# Substitutions in a nanobody modelled against apolipoprotein D

A loop leucine stood out at the modelled binding site on apolipoprotein D from spider mites (Tetranychidae), surrounded by framework and CDR side chains of a nanobody (VHH). Every structure and every effect on binding described here was computed rather than measured.

Target sequence: MNQLALISLIVLSSTLSVYAYPQLGSSLSPGRCPQTTEIEGGFNLTQYLGKWYEIKRTGLVFEFGQRCVKAEYKLDSDGNVAVNNSGVNLVNFEVYSVGTAKPGTQSNVFAVTFFPLSPSSQYWIVDTDYETYSLVVSCNDVLGLFNLKDAWILSRKPKLDEEIVKRLVDKLGKLGVPSSLLSTTTQNCDK

Starting nanobody: QGQLVESGGGLVQPGGSLRLSCADAGSTIISLLMGWYRQAPGKERELVAKILITGSTAYADFVKGRFTISRDNAKSTLYLQMNSLKPEDTAMYYCAKVDAFYPGGYYEYWGQGTRVTVSA

This is the structural model for those sequences.
């Protein structure tokens, strides 16, 4: 028996019930999405707007090889948030997507759409200090009995203090997004 | 995107067998999650069986080893083999799937259902 196959089987079986989405890197769990929590002291959208660089992410397949991934958030005339995501692909072309984030019942939770007629995705700002970092979770109920989670660690600069990153990764683990599903985004983008 | 089309339902006596099929016409990807659900008159829709992209399967407790979910990726078809059918299995059976197109962007699709009736 191949030692590599045995090790892979053991690792997969020990984590399968919670973290088994190798193609997408998303966390699949039974049950409904967790109840969102508010940010202590309230959420200030005006302070949150502007540019955020992606430091870590789930969902490897859609961003495979992308570097310099960032988001820019602006208010539009309807009181929604215009979302402009961009990155650089493996052949050094800038790629982008444009979406709309609509406010929900909690000030730190938005519904985001990128395509006409698509279902919205949750954008839950779990934690932010506005000036340095943001921790974002997108939880989506699927097929009535399961939820899928994706997550992002964002920074105002193309890097983030590793002590902060470790704290945010630990918080994601407690929300059901294990560190093994997170990839580090390359942000060496001076050109 | 493709449409899910169920077939194979019908009238069967208790103890009988049926094989349900769900064609995922026009799909070029293997779905993240597929499943069979059922809804009896006056009841809520409930999971019968699911299969993940990894091939892992799970069943509702009431199945008790009588049903088997499987998927033929070459034919883009999901199956439910139902054996030892009981009158309480009478329901409309639905195929469902979840496809992902980008991080945080998931689409769920439902078939229109196929009726299974188990009666003497």
């Amino acid at each position: 028996m191949n030692q590599l196959a045995l090790i892979s089987l053991i690792v997969l079986s020990s984590t399968l019930s919670v973290y088994a989405y190798p193609q997408l890197g998303s966390s699949l769990s039974p049950g409904r999405c967790p109840q969102t929590t508010e940010i202590e002291g309230g959420f200030n959208l005006t302070q949150y707007l502007g540019k955020w660089y992606e430091i870590k992410r789930t969902g490897l397949v859609f961003e495979f090889g992308q570097r310099c991934v960032k988001a820019e958030y602006k208010l539009d005339s309807d009181g929604n948030v215009a979302v402009n995501n961009s990155g650089v692909n493996l052949v050094n072309f800038e790629v982008y997507s444009v979406g709309t984030a609509k406010p929900g019942t909690q000030s730190n939770v938005f519904a985001v759409t990128f395509f006409p007629l698509s279902p919205s995705s949750q954008y839950w700002i779990v934690d932010t200090d506005y000036e340095t970092y943001s921790l974002v979770v997108s939880c989506n109920d699927v097929l009535g009995l399961f939820n899928l989670k994706d997550a992002w660690i964002l920074s105002r600069k193309p890097k983030l203090d590793e002590e902060i990153v470790k704290r945010l990764v630990d918080k994601l683990g407690k929300l059901g997004v294990p560190s093994s599903l997170l990839s580090t985004t390359t942000q060496n983008c001076d050109k | 995107q493709g449409q899910l089309v169920e077939s194979g339902g019908g009238l069967v006596q208790p103890g009988g067998s049926l094989r349900l099929s769900c064609a995922d016409a026009g799909s070029t990807i293997i779905s993240l999650l597929m499943g069979w659900y059922r809804q009896a008159p006056g009841k809520e829709r409930e999971l019968v069986a699911k299969i993940l992209i990894t091939g892992s399967t799970a069943y509702a407790d009431f199945v008790k080893g009588r049903f088997t979910i499987s998927r033929d990726n070459a034919k883009s078809t999901l199956y439910l083999q139902m054996n030892s059918l009981k009158p309480e299995d009478t329901a409309m059976y639905y195929c469902a799937k979840v496809d992902a197109f980008y991080p945080g962007g998931y689409y769920e699709y439902w078939g229109q259902g196929t009726r299974v009736t188990v009666s003497a």

Numbering is sequential along each chain and follows no antibody scheme. Besides that leucine, Leu143, the target presented aromatic side chains at Phe62, Phe114 and Phe115, and polar ones at Ser26, Ser121 and Asp150. All substitutions were made in the binder.

Trial 1. Valine in place of Ser56, in CDR2 of the starting design, was predicted to be unfavorable to binding. The serine had no consistent contact with the target, and the variant could not be placed reliably, so the contacts did not explain the loss.

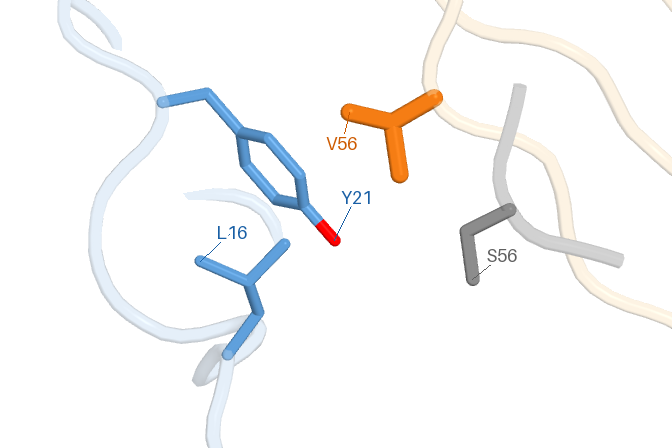
Valine (orange) in place of binder Ser56 (gray), with target Leu16 and Tyr21 (blue). Here and below, any dashes link polar atoms that lie close in one sampled model; some don't hold up in repeat predictions, and the text doesn't count them.

Trial 2. Isoleucine was tried in place of Lys97 in CDR3; modelled binding dropped sharply. The lysine only grazed target Leu143, and the variant's position was uncertain. The lysine may have mattered more to the shape of CDR3 than to direct contact.

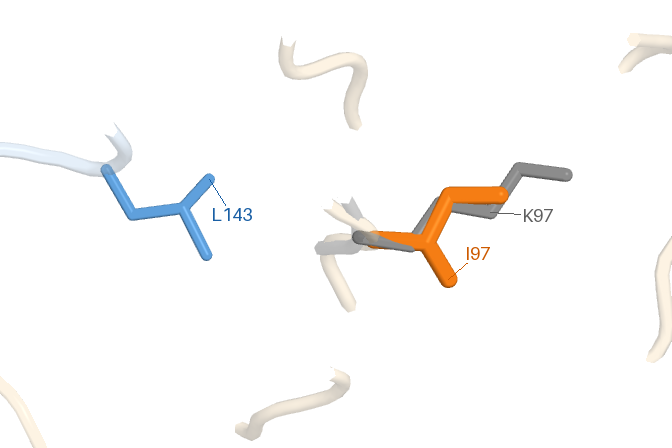
Isoleucine in place of binder Lys97, overlaid on the earlier pose, with target Leu143.

Trial 3. Aspartate in place of Leu32 in CDR1 greatly lowered predicted affinity. The leucine lay against target Tyr21, Leu24 and Leu148, whereas the variant gave no dependable complex. Burying a charge among these hydrophobic side chains was probably costly.

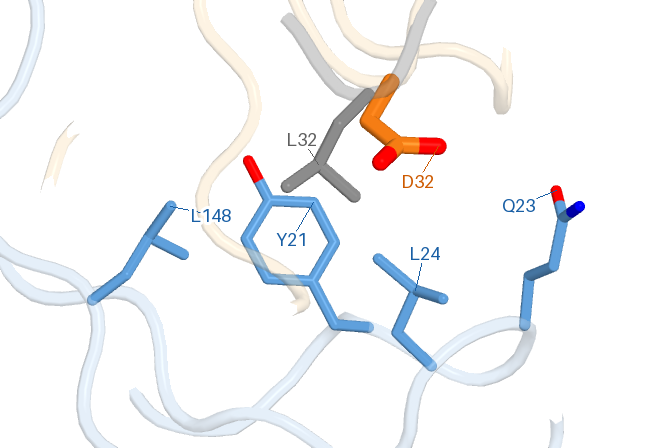
Aspartate in place of binder Leu32, overlaid on the earlier pose, with target Tyr21, Leu24 and Leu148.

Trial 4. Histidine in place of Tyr102 in CDR3 appeared highly unfavorable to computed binding. The tyrosine nestled against target Phe62, Phe114 and Phe115. The variant's contacts were unresolved, but a smaller, more polar ring plausibly suited this aromatic cluster less well.

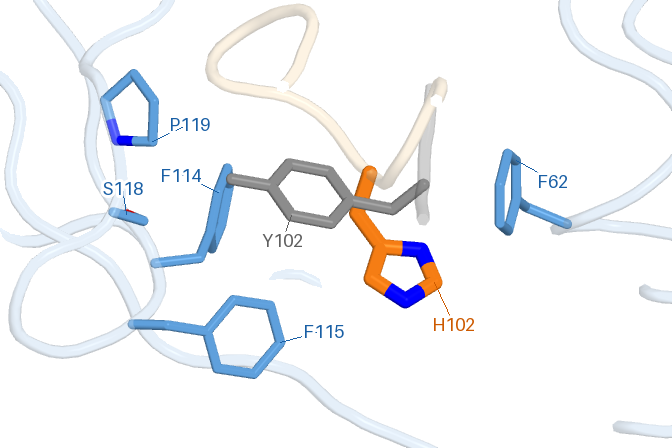
Histidine in place of binder Tyr102, overlaid on the earlier pose, with target Phe62, Phe114 and Phe115.

Trial 5. Proline was tried in place of Leu32; predicted binding fell steeply, leaving no reliable arrangement. Like aspartate, proline probably could not reproduce the leucine's fit against target Tyr21, Leu24 and Leu148, and it may also have distorted CDR1.

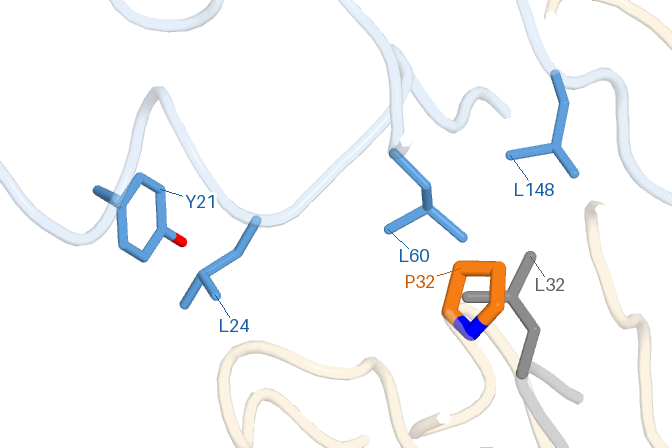
Proline in place of binder Leu32, with target Tyr21, Leu24, Leu60 and Leu148.

Trial 6. Tyrosine in place of Phe101 in CDR3 lowered expected affinity. The phenylalanine merely brushed target Phe62, and the variant could not be positioned with confidence, so the cost of the added hydroxyl went unexplained.

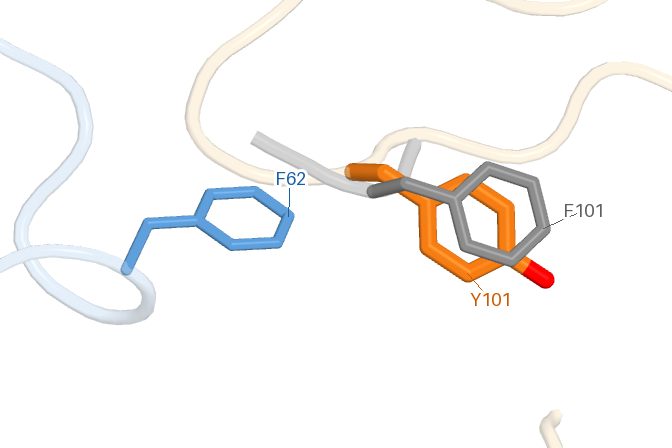
Tyrosine in place of binder Phe101, overlaid on the earlier pose, with target Phe62.

Trial 7. Tyrosine in place of Glu108 in CDR3 was computed to be very unfavorable to binding. The glutamate rested against target Leu143 and hydrogen-bonded to its backbone. No trustworthy complex emerged for the variant, perhaps because a bulky ring could not preserve that bond in the same space.

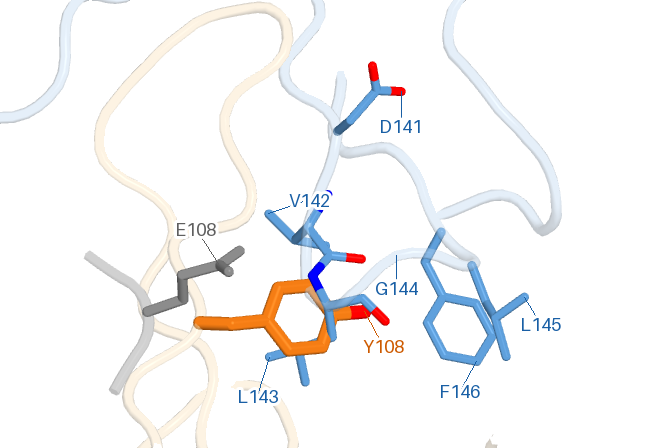
Tyrosine in place of binder Glu108, overlaid on the earlier pose, with target Asp141 through Phe146.

Trial 8. Tyrosine was tried in place of Lys97; modelled binding dropped heavily, and the binder's placement became uncertain. The lysine's marginal contact with target Leu143 explained little. Together with the isoleucine result, this suggested a preference for a flexible or charged side chain here.

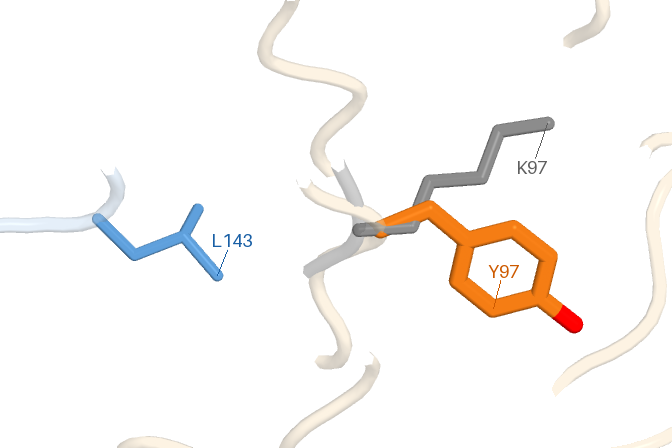
Tyrosine in place of binder Lys97, overlaid on the earlier pose, with target Leu143.

Trial 9. Histidine in place of Tyr106 in CDR3 severely reduced predicted affinity. The tyrosine hydrogen-bonded to target Ser26 and Asp150 while lying against Asn140 and Leu148. The variant had no dependable pose; the shorter histidine presumably could not reach the same polar partners.

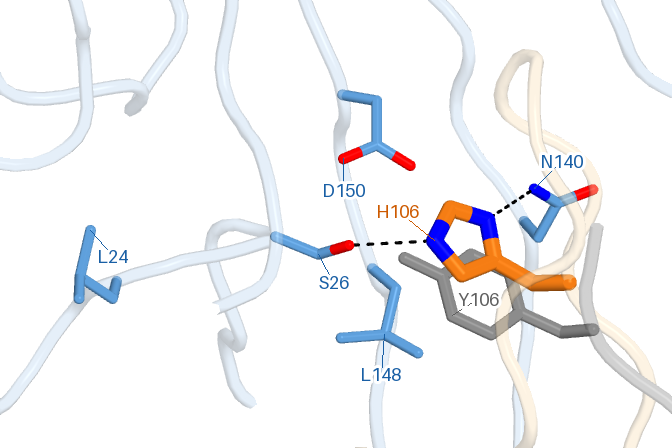
Histidine in place of binder Tyr106, with target Ser26, Asn140, Leu148 and Asp150.

Trial 10. Alanine in place of Pro103 in CDR3 seemed strongly unfavorable to modelled binding. The proline pressed against target Phe62, and the alanine's contacts could not be established. Removing the ring may have cost both packing and loop rigidity. The starting sequence remained the best design so far.

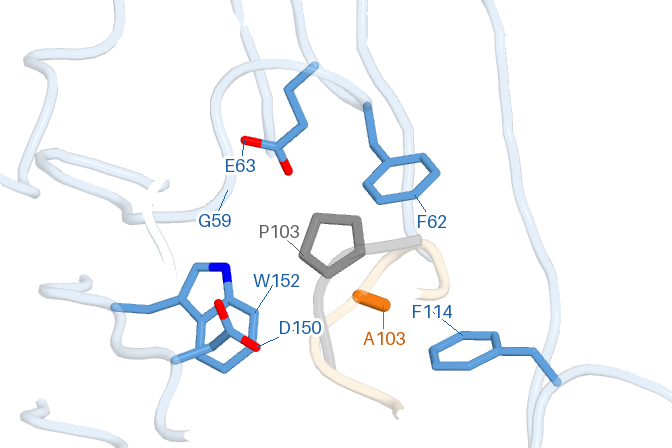
Alanine in place of binder Pro103, overlaid on the earlier pose, with target Phe62, Phe114 and Trp152.

Trial 11. Arginine was tried in place of Tyr107 in CDR3; predicted binding rose. The tyrosine had leaned on target Ser118 and Pro119. Arginine kept the Pro119 contact and hydrogen-bonded to the backbone of Leu117, suggesting that a long donor suited this target loop. Binder Phe101 also gained contact with target Pro119, and binder Tyr102 with target Ser121. The substitution was carried forward.

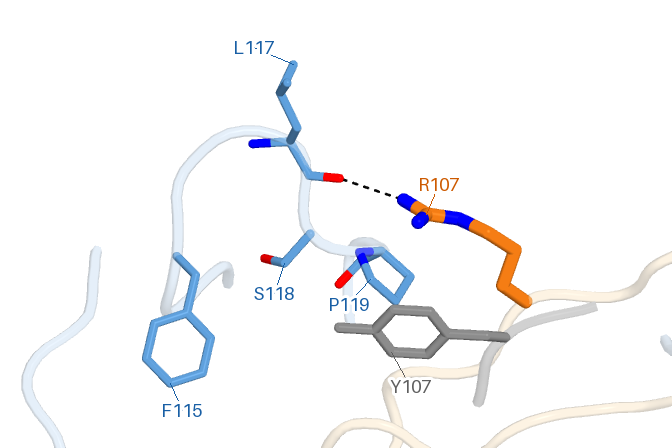
Arginine in place of binder Tyr107, with target Leu117, Ser118 and Pro119.

Trial 12. Glycine in place of Ala100 in CDR3 lowered computed affinity far below that of the best design so far. The alanine made only glancing contact with target Phe62 in that design, and the variant could not be placed reliably. Losing the side chain may have left the loop too flexible.

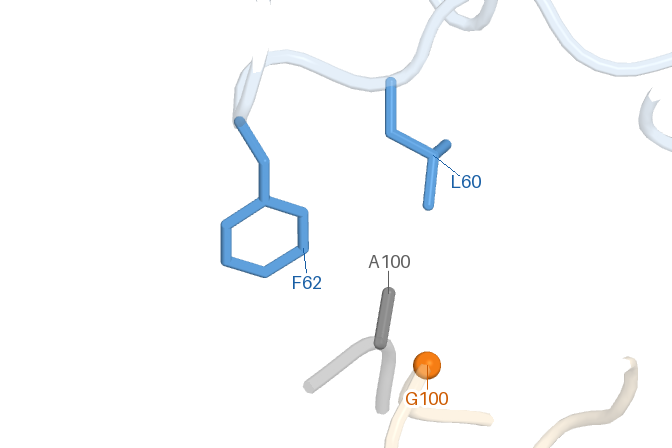
Glycine in place of binder Ala100, overlaid on the earlier pose, with target Leu60 and Phe62.

Trial 13. Methionine in place of Val98 in CDR3 was predicted to be highly unfavorable to binding. The compact valine fitted against target Val142 and Leu143. The variant's arrangement was uncertain, but the longer methionine may have crowded this spot.

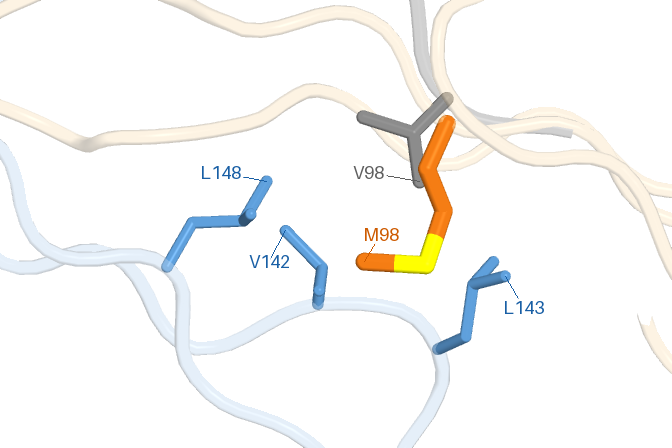
Methionine in place of binder Val98, overlaid on the earlier pose, with target Val142, Leu143 and Leu148.

Trial 14. Serine was tried in place of Gly105 in CDR3; modelled binding increased. Glycine had only skimmed target Pro119, Ser120 and Ser121, whereas serine hydrogen-bonded to the Pro119 backbone. Binder Tyr102 gained a hydrogen bond to the backbone of target Phe114, and binder Phe101 met target Ser118. These gains apparently outweighed the loss of binder Ile53's contact with target Pro22 and of binder Gly104's backbone bond to target Ser121. The serine was retained alongside Arg107.

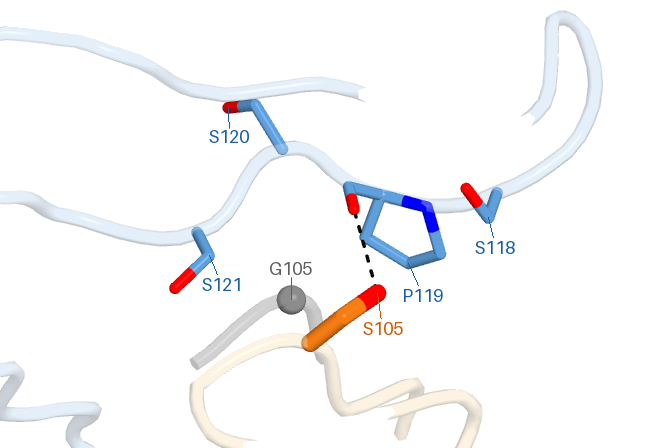
Serine in place of binder Gly105, with target Ser118 through Ser121.

Trial 15. Alanine in place of Gly104 in CDR3 left expected affinity about unchanged. The glycine backbone hydrogen-bonded to target Asn140 and Asp150; the alanine backbone bonded to Ser121, Ser138 and Asn140, and the residue lay against Asp150 and Trp152. Binder Tyr102 lost its bond to target Phe114 and its interactions with Ser118, but gained contact with Phe62 and Ser97 and a bond to Asn85 of the target. The exchanges seemed to cancel, and glycine was kept.

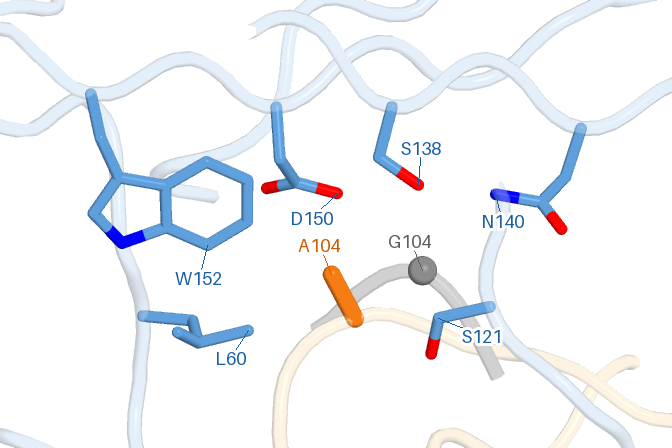
Alanine in place of binder Gly104, with target Ser121, Ser138, Asn140, Asp150 and Trp152.

Trial 16. Lysine in place of Ala100, introduced into the best design so far, appeared favorable to computed binding. Where alanine had rested on target Phe62, lysine formed a salt bridge with target Glu63. Binder Gly104 regained its bond to target Ser121, while binder Pro103 lost contact with target Phe62. Unlike glycine, lysine probably preserved the loop's restraint while adding a complementary charge. It was carried forward.

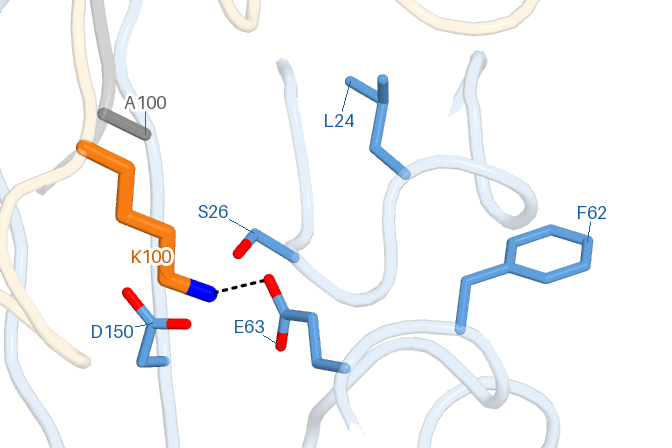
Lysine in place of binder Ala100, with target Phe62 and Glu63.

The best design of the series combined lysine in place of Ala100, serine in place of Gly105 and arginine in place of Tyr107. It ranked far above the start in predicted binding, and its interface was modelled with confidence.

Final nanobody: QGQLVESGGGLVQPGGSLRLSCADAGSTIISLLMGWYRQAPGKERELVAKILITGSTAYADFVKGRFTISRDNAKSTLYLQMNSLKPEDTAMYYCAKVDKFYPGSYREYWGQGTRVTVSA

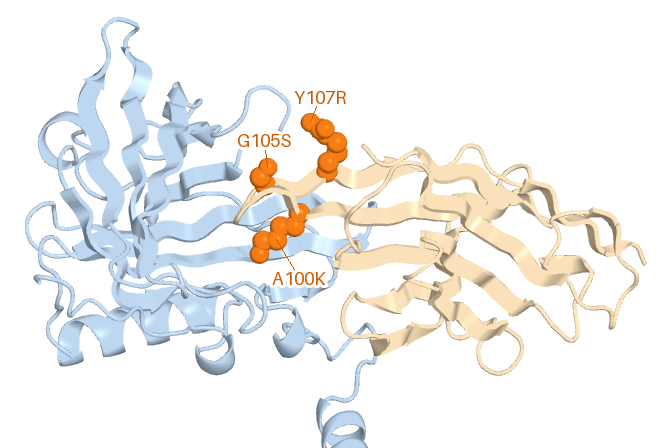
The whole final complex, with the target pale blue, the binder pale orange and the substituted side chains Lys100, Ser105 and Arg107 as orange spheres.

The predictions favored a binder that enclosed target Leu143 with Leu33, Tyr37, Ala96, Val98, Glu108 and Trp110. Of these, only Val98 and Glu108 were varied, and the compact valine and hydrogen-bonding glutamate were preferred. Elsewhere in the binder, they favored hydrophobic leucine at 32, a large aromatic ring at 102, proline at 103, and tyrosine at 106 to reach target Ser26 and Asp150. Modelled binding benefited from a positive charge at binder position 100 facing target Glu63, and from hydrogen-bond donors at 105 and 107 facing the backbone of target Pro119 and Leu117. Binder position 104 accepted glycine or alanine.

The predictions argued against aspartate or proline at binder position 32, histidine at 102 or 106, bulkier residues at 98 or 108, and substitutions likely to loosen CDR3 at 100 or 103. They also favored keeping Ser56, Lys97 and Phe101, whose scant contact with the target when tested did not make them free to change.